Fitting a minibinder to a helical face of HSCB

The binder covers a helical face of HSCB from Hepatospora eriocheir, where exposed aromatic side chains lie among several lysines. It is a 64-residue minibinder that reaches this surface with its first and third helices. All structures here are computed, and each effect on binding is a model's estimate, not a measurement.

Target sequence: MKENPFSVFKYQPEFKIDKNKLKKDYFKLIKSNHPDNLISYNTIDVSKINDAYKILNDDYLRANYLTKDLNNKYRNDNRNDLFLLECLEIESKINDGVNLDFIKRYLENKIEECKRNYKNISYFNKWTYYRNLLNKIS

Starting binder: MPSIEELIDKFYDLMFDLVQGEGDTEELLEAAEEVLEEIKEMTPDYDEDLEDLMEIFEEIKAAQ

The two are predicted to dock like this:
Amino acid sequence: MKENPFSVFKYQPEFKIDKNKLKKDYFKLIKSNHPDNLISYNTIDVSKINDAYKILNDDYLRANYLTKDLNNKYRNDNRNDLFLLECLEIESKINDGVNLDFIKRYLENKIEECKRNYKNISYFNKWTYYRNLLNKIS
Amino acid sequence: MPSIEELIDKFYDLMFDLVQGEGDTEELLEAAEEVLEEIKEMTPDYDEDLEDLMEIFEEIKAAQ
Repeated sequence: MKENPFSVFKYQPEFKIDKNKLKKDYFKLIKSNHPDNLISYNTIDVSKINDAYKILNDDYLRANYLTKDLNNKYRNDNRNDLFLLECLEIESKINDGVNLDFIKRYLENKIEECKRNYKNISYFNKWTYYRNLLNKIS
Repeated sequence: MPSIEELIDKFYDLMFDLVQGEGDTEELLEAAEEVLEEIKEMTPDYDEDLEDLMEIFEEIKAAQ
């Protein structure tokens, strides 16, 4: 999405948002801009509303948008072999179904650390790996 | 035991899937009703927010 997803909802571009308000505002916009409601003159394309919501509702995607200008190139500037080995070990345990409750809590804690440091490219890159691993458990 | 906030998040996720047309409509509607009943049981005096959720549910259901 090239447009500012915050502007679709008339929000300031900030990482901290009220997700309950976002959800209510999303359904209001969908109702007001539904094709069956010709009186409103669909000023905002429904697909743009959906894309903006997907970005804002997801902490990772929201952080990625906010940091896109700080270092737009994915800098593969560290060969962190220990981190990559950790990720491979976790993935193996997930595939084998071993210690899933512990691993889930571990990944959630690591993701919270990455969130607190999302402007740091090293933490943001780790967040990408932890997010992918966590998604495999569910 | 899911928290009230987790249940509300789950409800909105189900409504979003219905709007996108992803998944089985009847299963999603049934799951959303189940979540609403759980919320209702946990917060019987939570009129304003529960009323908002129920209004959203009825509007989405009618649009299917």

At the outset, binder residues Y12, M15, V19, I56 and I60 surround the target's F27, while the binder's F16 rests against target Y26, Y53 and K54. Acidic binder side chains pair with target K23, K24 and K31. Every change below is in the binder, and each variant is built on and compared with the current lead, initially this starting design.

The first variant combines F16I, E59F and A63R and is predicted to boost binding greatly. On helix 1, I16 keeps target Y26 and Y53 but exchanges K54 for F27. On helix 3, F59 gives up a salt bridge to target K31 and lies against K31 and H34, while binder E55 takes over the charge pairing. R63 reaches target H34 and forms a salt bridge with D36, where alanine made no lasting contact. Broader packing and the new ion pair plausibly both help, though their shares cannot be separated. This becomes the current lead.

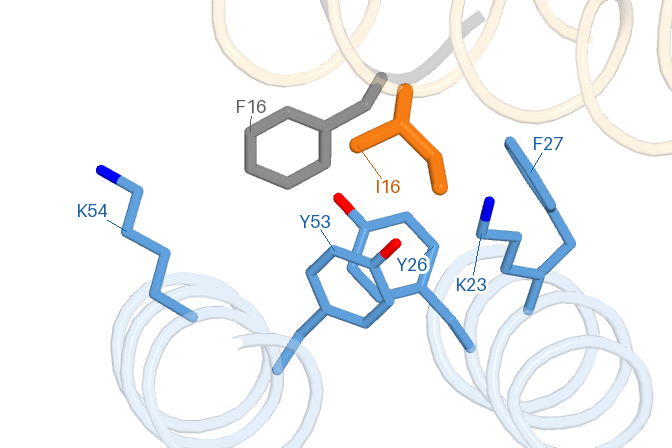
F16I beside target K23, Y26, F27, Y53 and K54, with the old side chain in gray, the new one in orange and target residues in blue. Here and below, any dashes link polar atoms that lie close in one sampled model; the text goes by what most predictions agree on, which may be fewer bonds.

D13I with Q20H is predicted to diminish binding sharply. In the lead, D13 pairs with target K23 and Q20 sits against target N50. Isoleucine cannot keep that ion pair, and histidine may fit poorly, but the model finds no reliable placement for this binder, so the cause stays open.

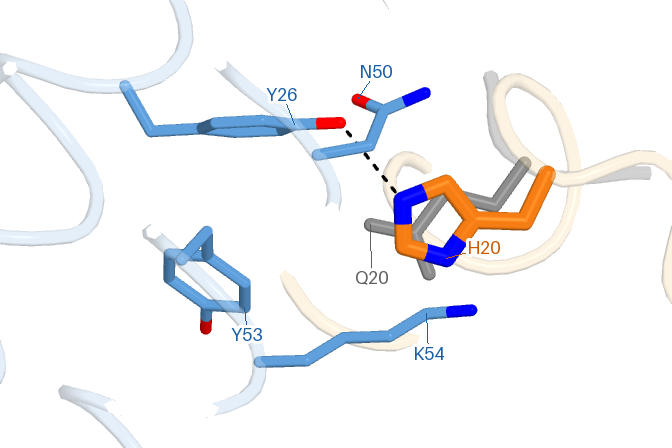
Q20H with target Y26, N50, Y53 and K54.

V19T and I60V together are predicted to boost binding. T19 retains valine's contact with target I30 and adds Y26, the smaller V60 still meets F27, and binder F59 now touches I30 too. Both replacements remain beta-branched, so the gain may reflect a subtly better fit. The pair is carried forward.

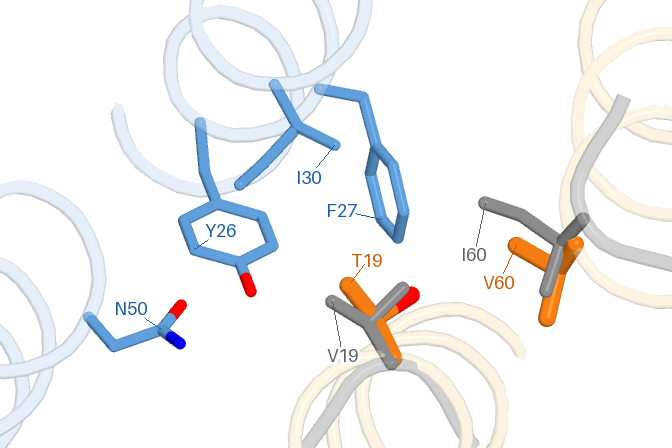
V19T and I60V with target Y26, F27, I30 and N50.

A large drop in predicted binding follows M15R, E55K and F59D. No dependable complex emerges, but the lead suggests why. M15 lay against target F27 and F59 against I30, K31 and H34, and both greasy side chains become charged. E55K also replaces the partner of target K31 with a like charge. The lead stands.

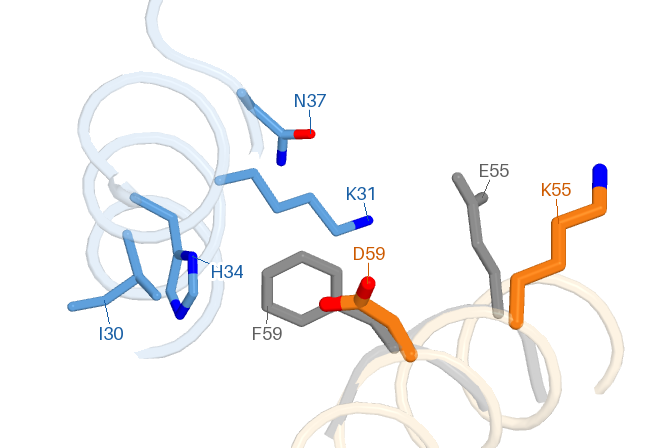
F59D and E55K laid onto the earlier design's pose, with target I30, K31, H34 and N37.

The combination D9E, Y12R and R63Q is also predicted to diminish binding greatly, leaving the binder's position uncertain. D9E preserves the charge that paired with target K23. Y12R, however, swaps a ring nestled against target K23, K24 and F27 for a positive charge beside two lysines, and R63Q removes the charge facing target D36.

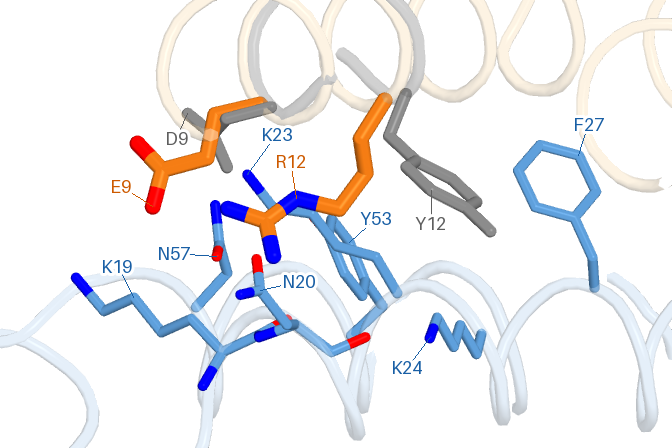
Y12R and D9E laid onto the earlier design's pose, near target N20, K23, K24 and F27.

With Y12D and R63Q, predicted binding falls steeply, again without a trustworthy structure. An aspartate might seem to suit target K23 and K24, but it cannot cover their aliphatic stems or F27 as tyrosine does. The ring probably matters more than either charge here, although R63Q confounds both tests.

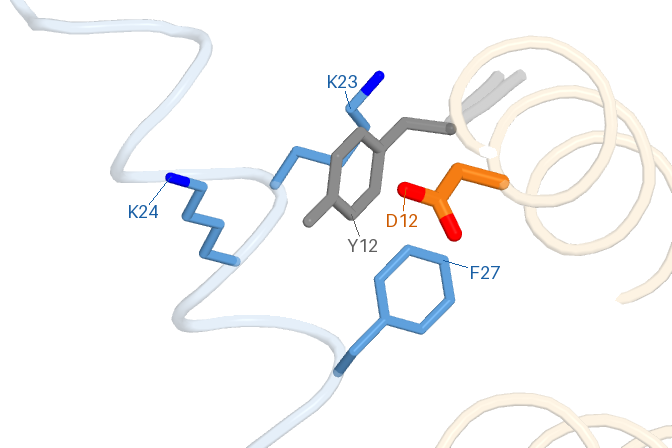
Y12D with target K23, K24 and F27.

Pairing I56T with R63Q is predicted to diminish binding. T56 still touches target F27, whereas Q63 loses arginine's hold on H34 and D36. The contacts of binder T19 with target I30 and binder E55 with target K31 also disappear. Position 63 is the likelier culprit, and the milder decline suggests that losing Y12 contributed to the two preceding results.

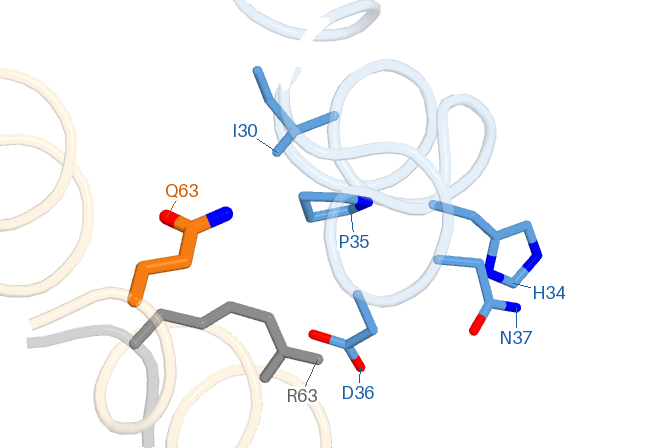
R63Q with target I30, H34, P35, D36 and N37.

Y12F, D13N and Q20F together leave predicted binding about the same. F12 keeps all of tyrosine's partners, suggesting the hydroxyl is dispensable. F20 spreads beyond target N50 to Y26, Y53 and K54. Meanwhile N13 only grazes target K23, and binder D9 trades its K23 salt bridge for a hydrogen bond to target N20. Added packing may be offsetting lost ion pairs, and the lead is retained.

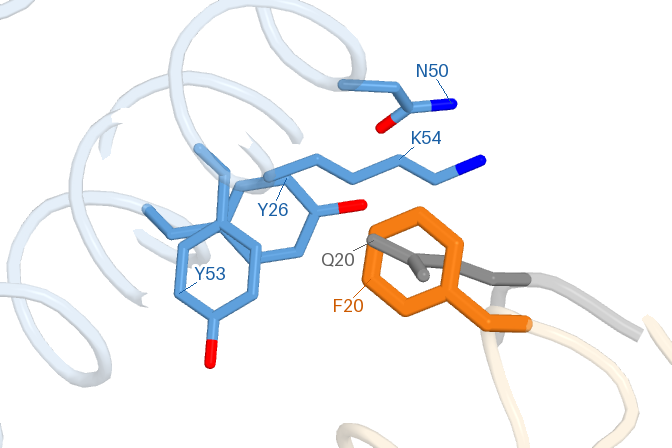
Q20F with target Y26, N50, Y53 and K54.

The variant with D9A and R63K is predicted to diminish binding. A9 loses the salt bridge to target K23 and finds no other partner, while K63 keeps both H34 and the pairing with D36 on the target. The empty spot at position 9 could be responsible, or lysine may be a poorer substitute for arginine's flat guanidinium than the contacts imply.

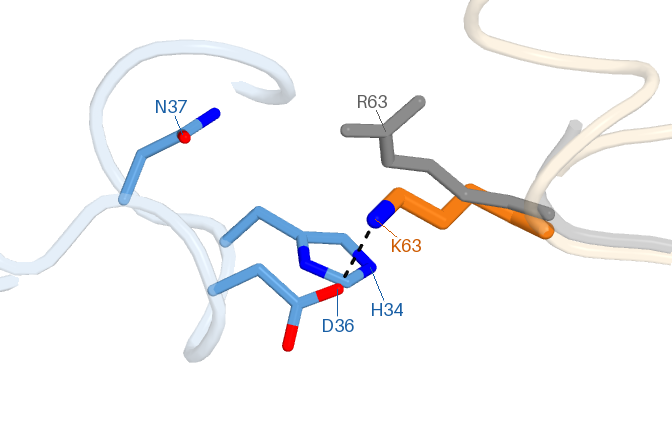
R63K with target H34, D36 and N37.

Combining D9N with Q20F is predicted to boost binding, and this becomes the current lead. N9 gives up the salt bridge to target K23 but rests against target N20. F20 again covers target Y26, N50, Y53 and K54, a patch whose two tyrosines should suit an aromatic ring. Unlike the earlier Q20F variant, this one keeps Y12 and the bridge from D13 to target K23, which may let the extra packing pay off.

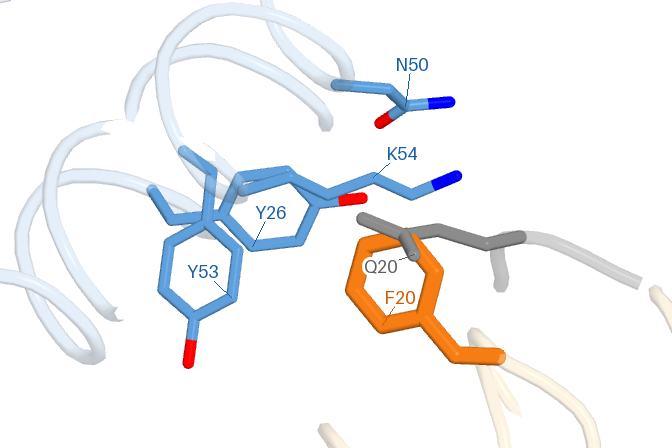
Q20F among target Y26, N50, Y53 and K54.

K10L with E33K makes no appreciable difference to predicted binding. These positions, on binder helices 1 and 2, have no lasting contact with the target before or after, and the lead stays.

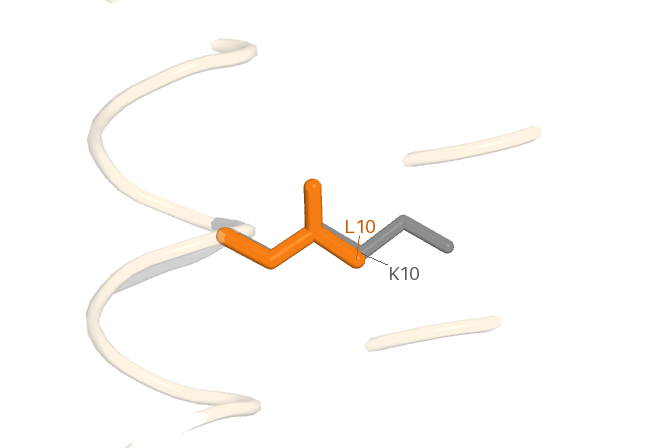
K10L, with no target residue near enough to draw.

Predicted binding also holds level with A31E and I56T. Binder position 31, on helix 2, stays clear of the interface. T56 keeps target F27 and hydrogen-bonds to target K31, which also gains a salt bridge from binder D52. These polar additions bring no net benefit, but tolerance of threonine here supports blaming R63Q for the earlier decline.

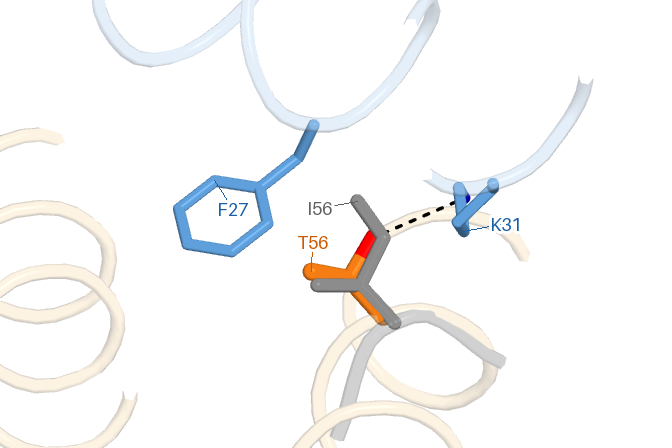
I56T with target F27 and K31.

A variant carrying K10L, E33K and L53A is predicted to bind much like the lead. None of these binder positions engages the target, including 53 on helix 3. Binder T19 picks up target F27 while binder Y12 loses K23, apparently an even exchange.

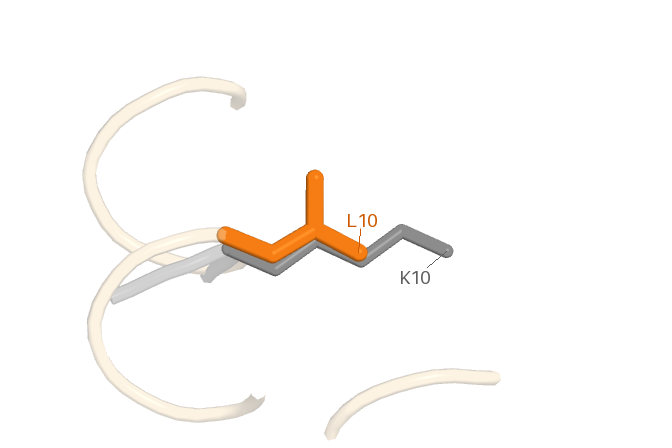
K10L, shown without target residues because none lies close enough.

D17A, D49E and I56T leave predicted binding essentially unchanged. Binder positions 17 and 49 make no persistent contact in either form. T56 again meets target F27 and hydrogen-bonds to K31, and the bridge from binder D52 returns, still without displacing the lead.

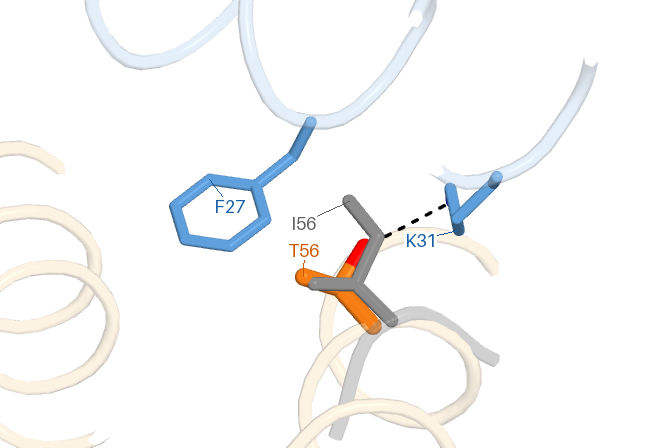
I56T beside target F27 and K31.

M15F with I16L is predicted to diminish binding severely. F15 adds target Y26 to methionine's contact with F27, and L16 keeps isoleucine's partners, K23, Y26, F27 and Y53. Yet the whole binder shifts. Its N9, Y12 and T19 lose target N20, K24 and Y26 respectively, and its E55 comes close to the like-charged target D36. Extra bulk or altered branching probably disturbs a snug fit, so the lead is kept.

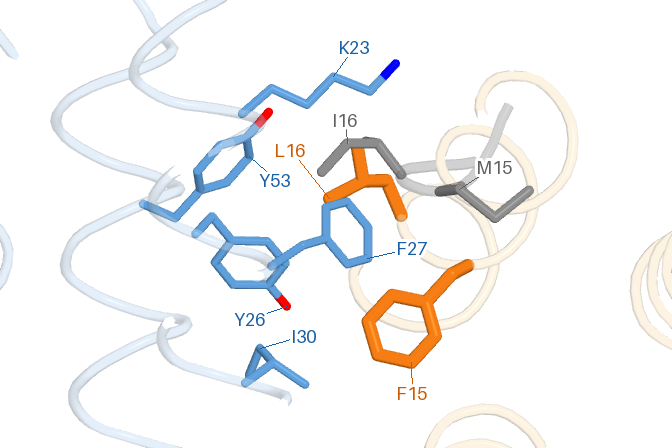
I16L and M15F with target K23, Y26, F27, I30 and Y53.

I8P and I56V are predicted to be roughly neutral for binding. I8 only brushed target K24, and proline makes no lasting contact. V56 still reaches target F27, though binder Y12 loses K23. Proline can disrupt a helix, so this result says little for its use, and neither change is adopted.

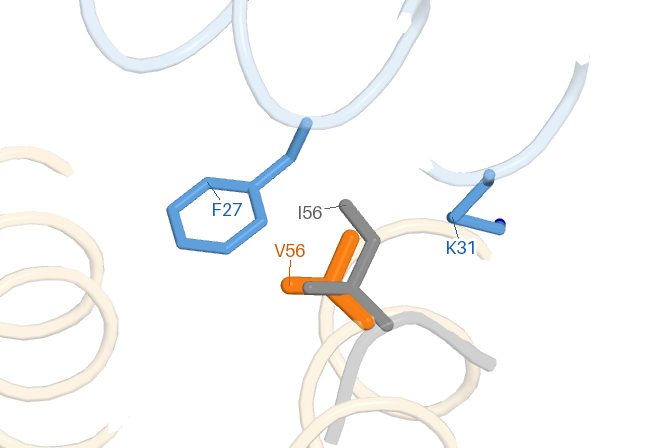
I56V with target F27 and K31.

The best design overall carries D9N, F16I, V19T, Q20F, E59F, I60V and A63R. It is predicted to bind far better than the start, with a confidently modelled interface.

Final binder: MPSIEELINKFYDLMIDLTFGEGDTEELLEAAEEVLEEIKEMTPDYDEDLEDLMEIFEFVKARQ

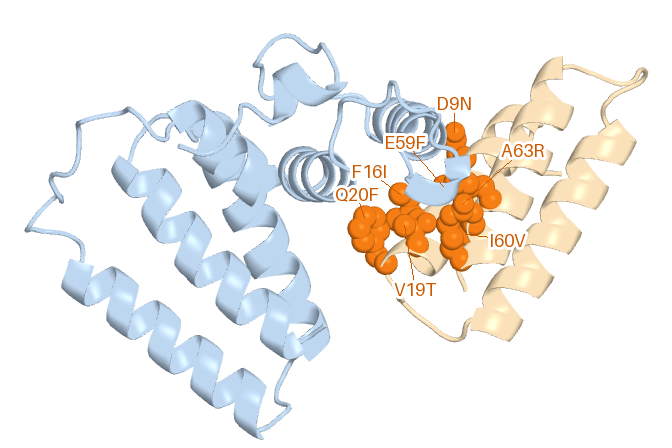
The final complex, with the target in pale blue, the binder in pale orange and side chains that differ from the start as orange spheres.

The predictions favor a close-fitting hydrophobic collar around target F27: an aromatic ring at binder position 12, methionine at 15, isoleucine at 16, and beta-branched residues at 56 and 60, with some latitude at 56. Flanking it, they favor T19 against target Y26, F20 on the Y26 and Y53 patch, and F59 across target I30, K31, H34 and N37. At the rim, the preferred binder has N9 beside target N20, acids at 13 and 55 for target K23 and K31, and R63 for target H34 and D36. Because changes came in groups, these individual preferences are inferences. The things to avoid appear to be charges in place of the packing residues at 12, 15 and 59, reshaping 15 and 16 together, and giving up the arginine at 63.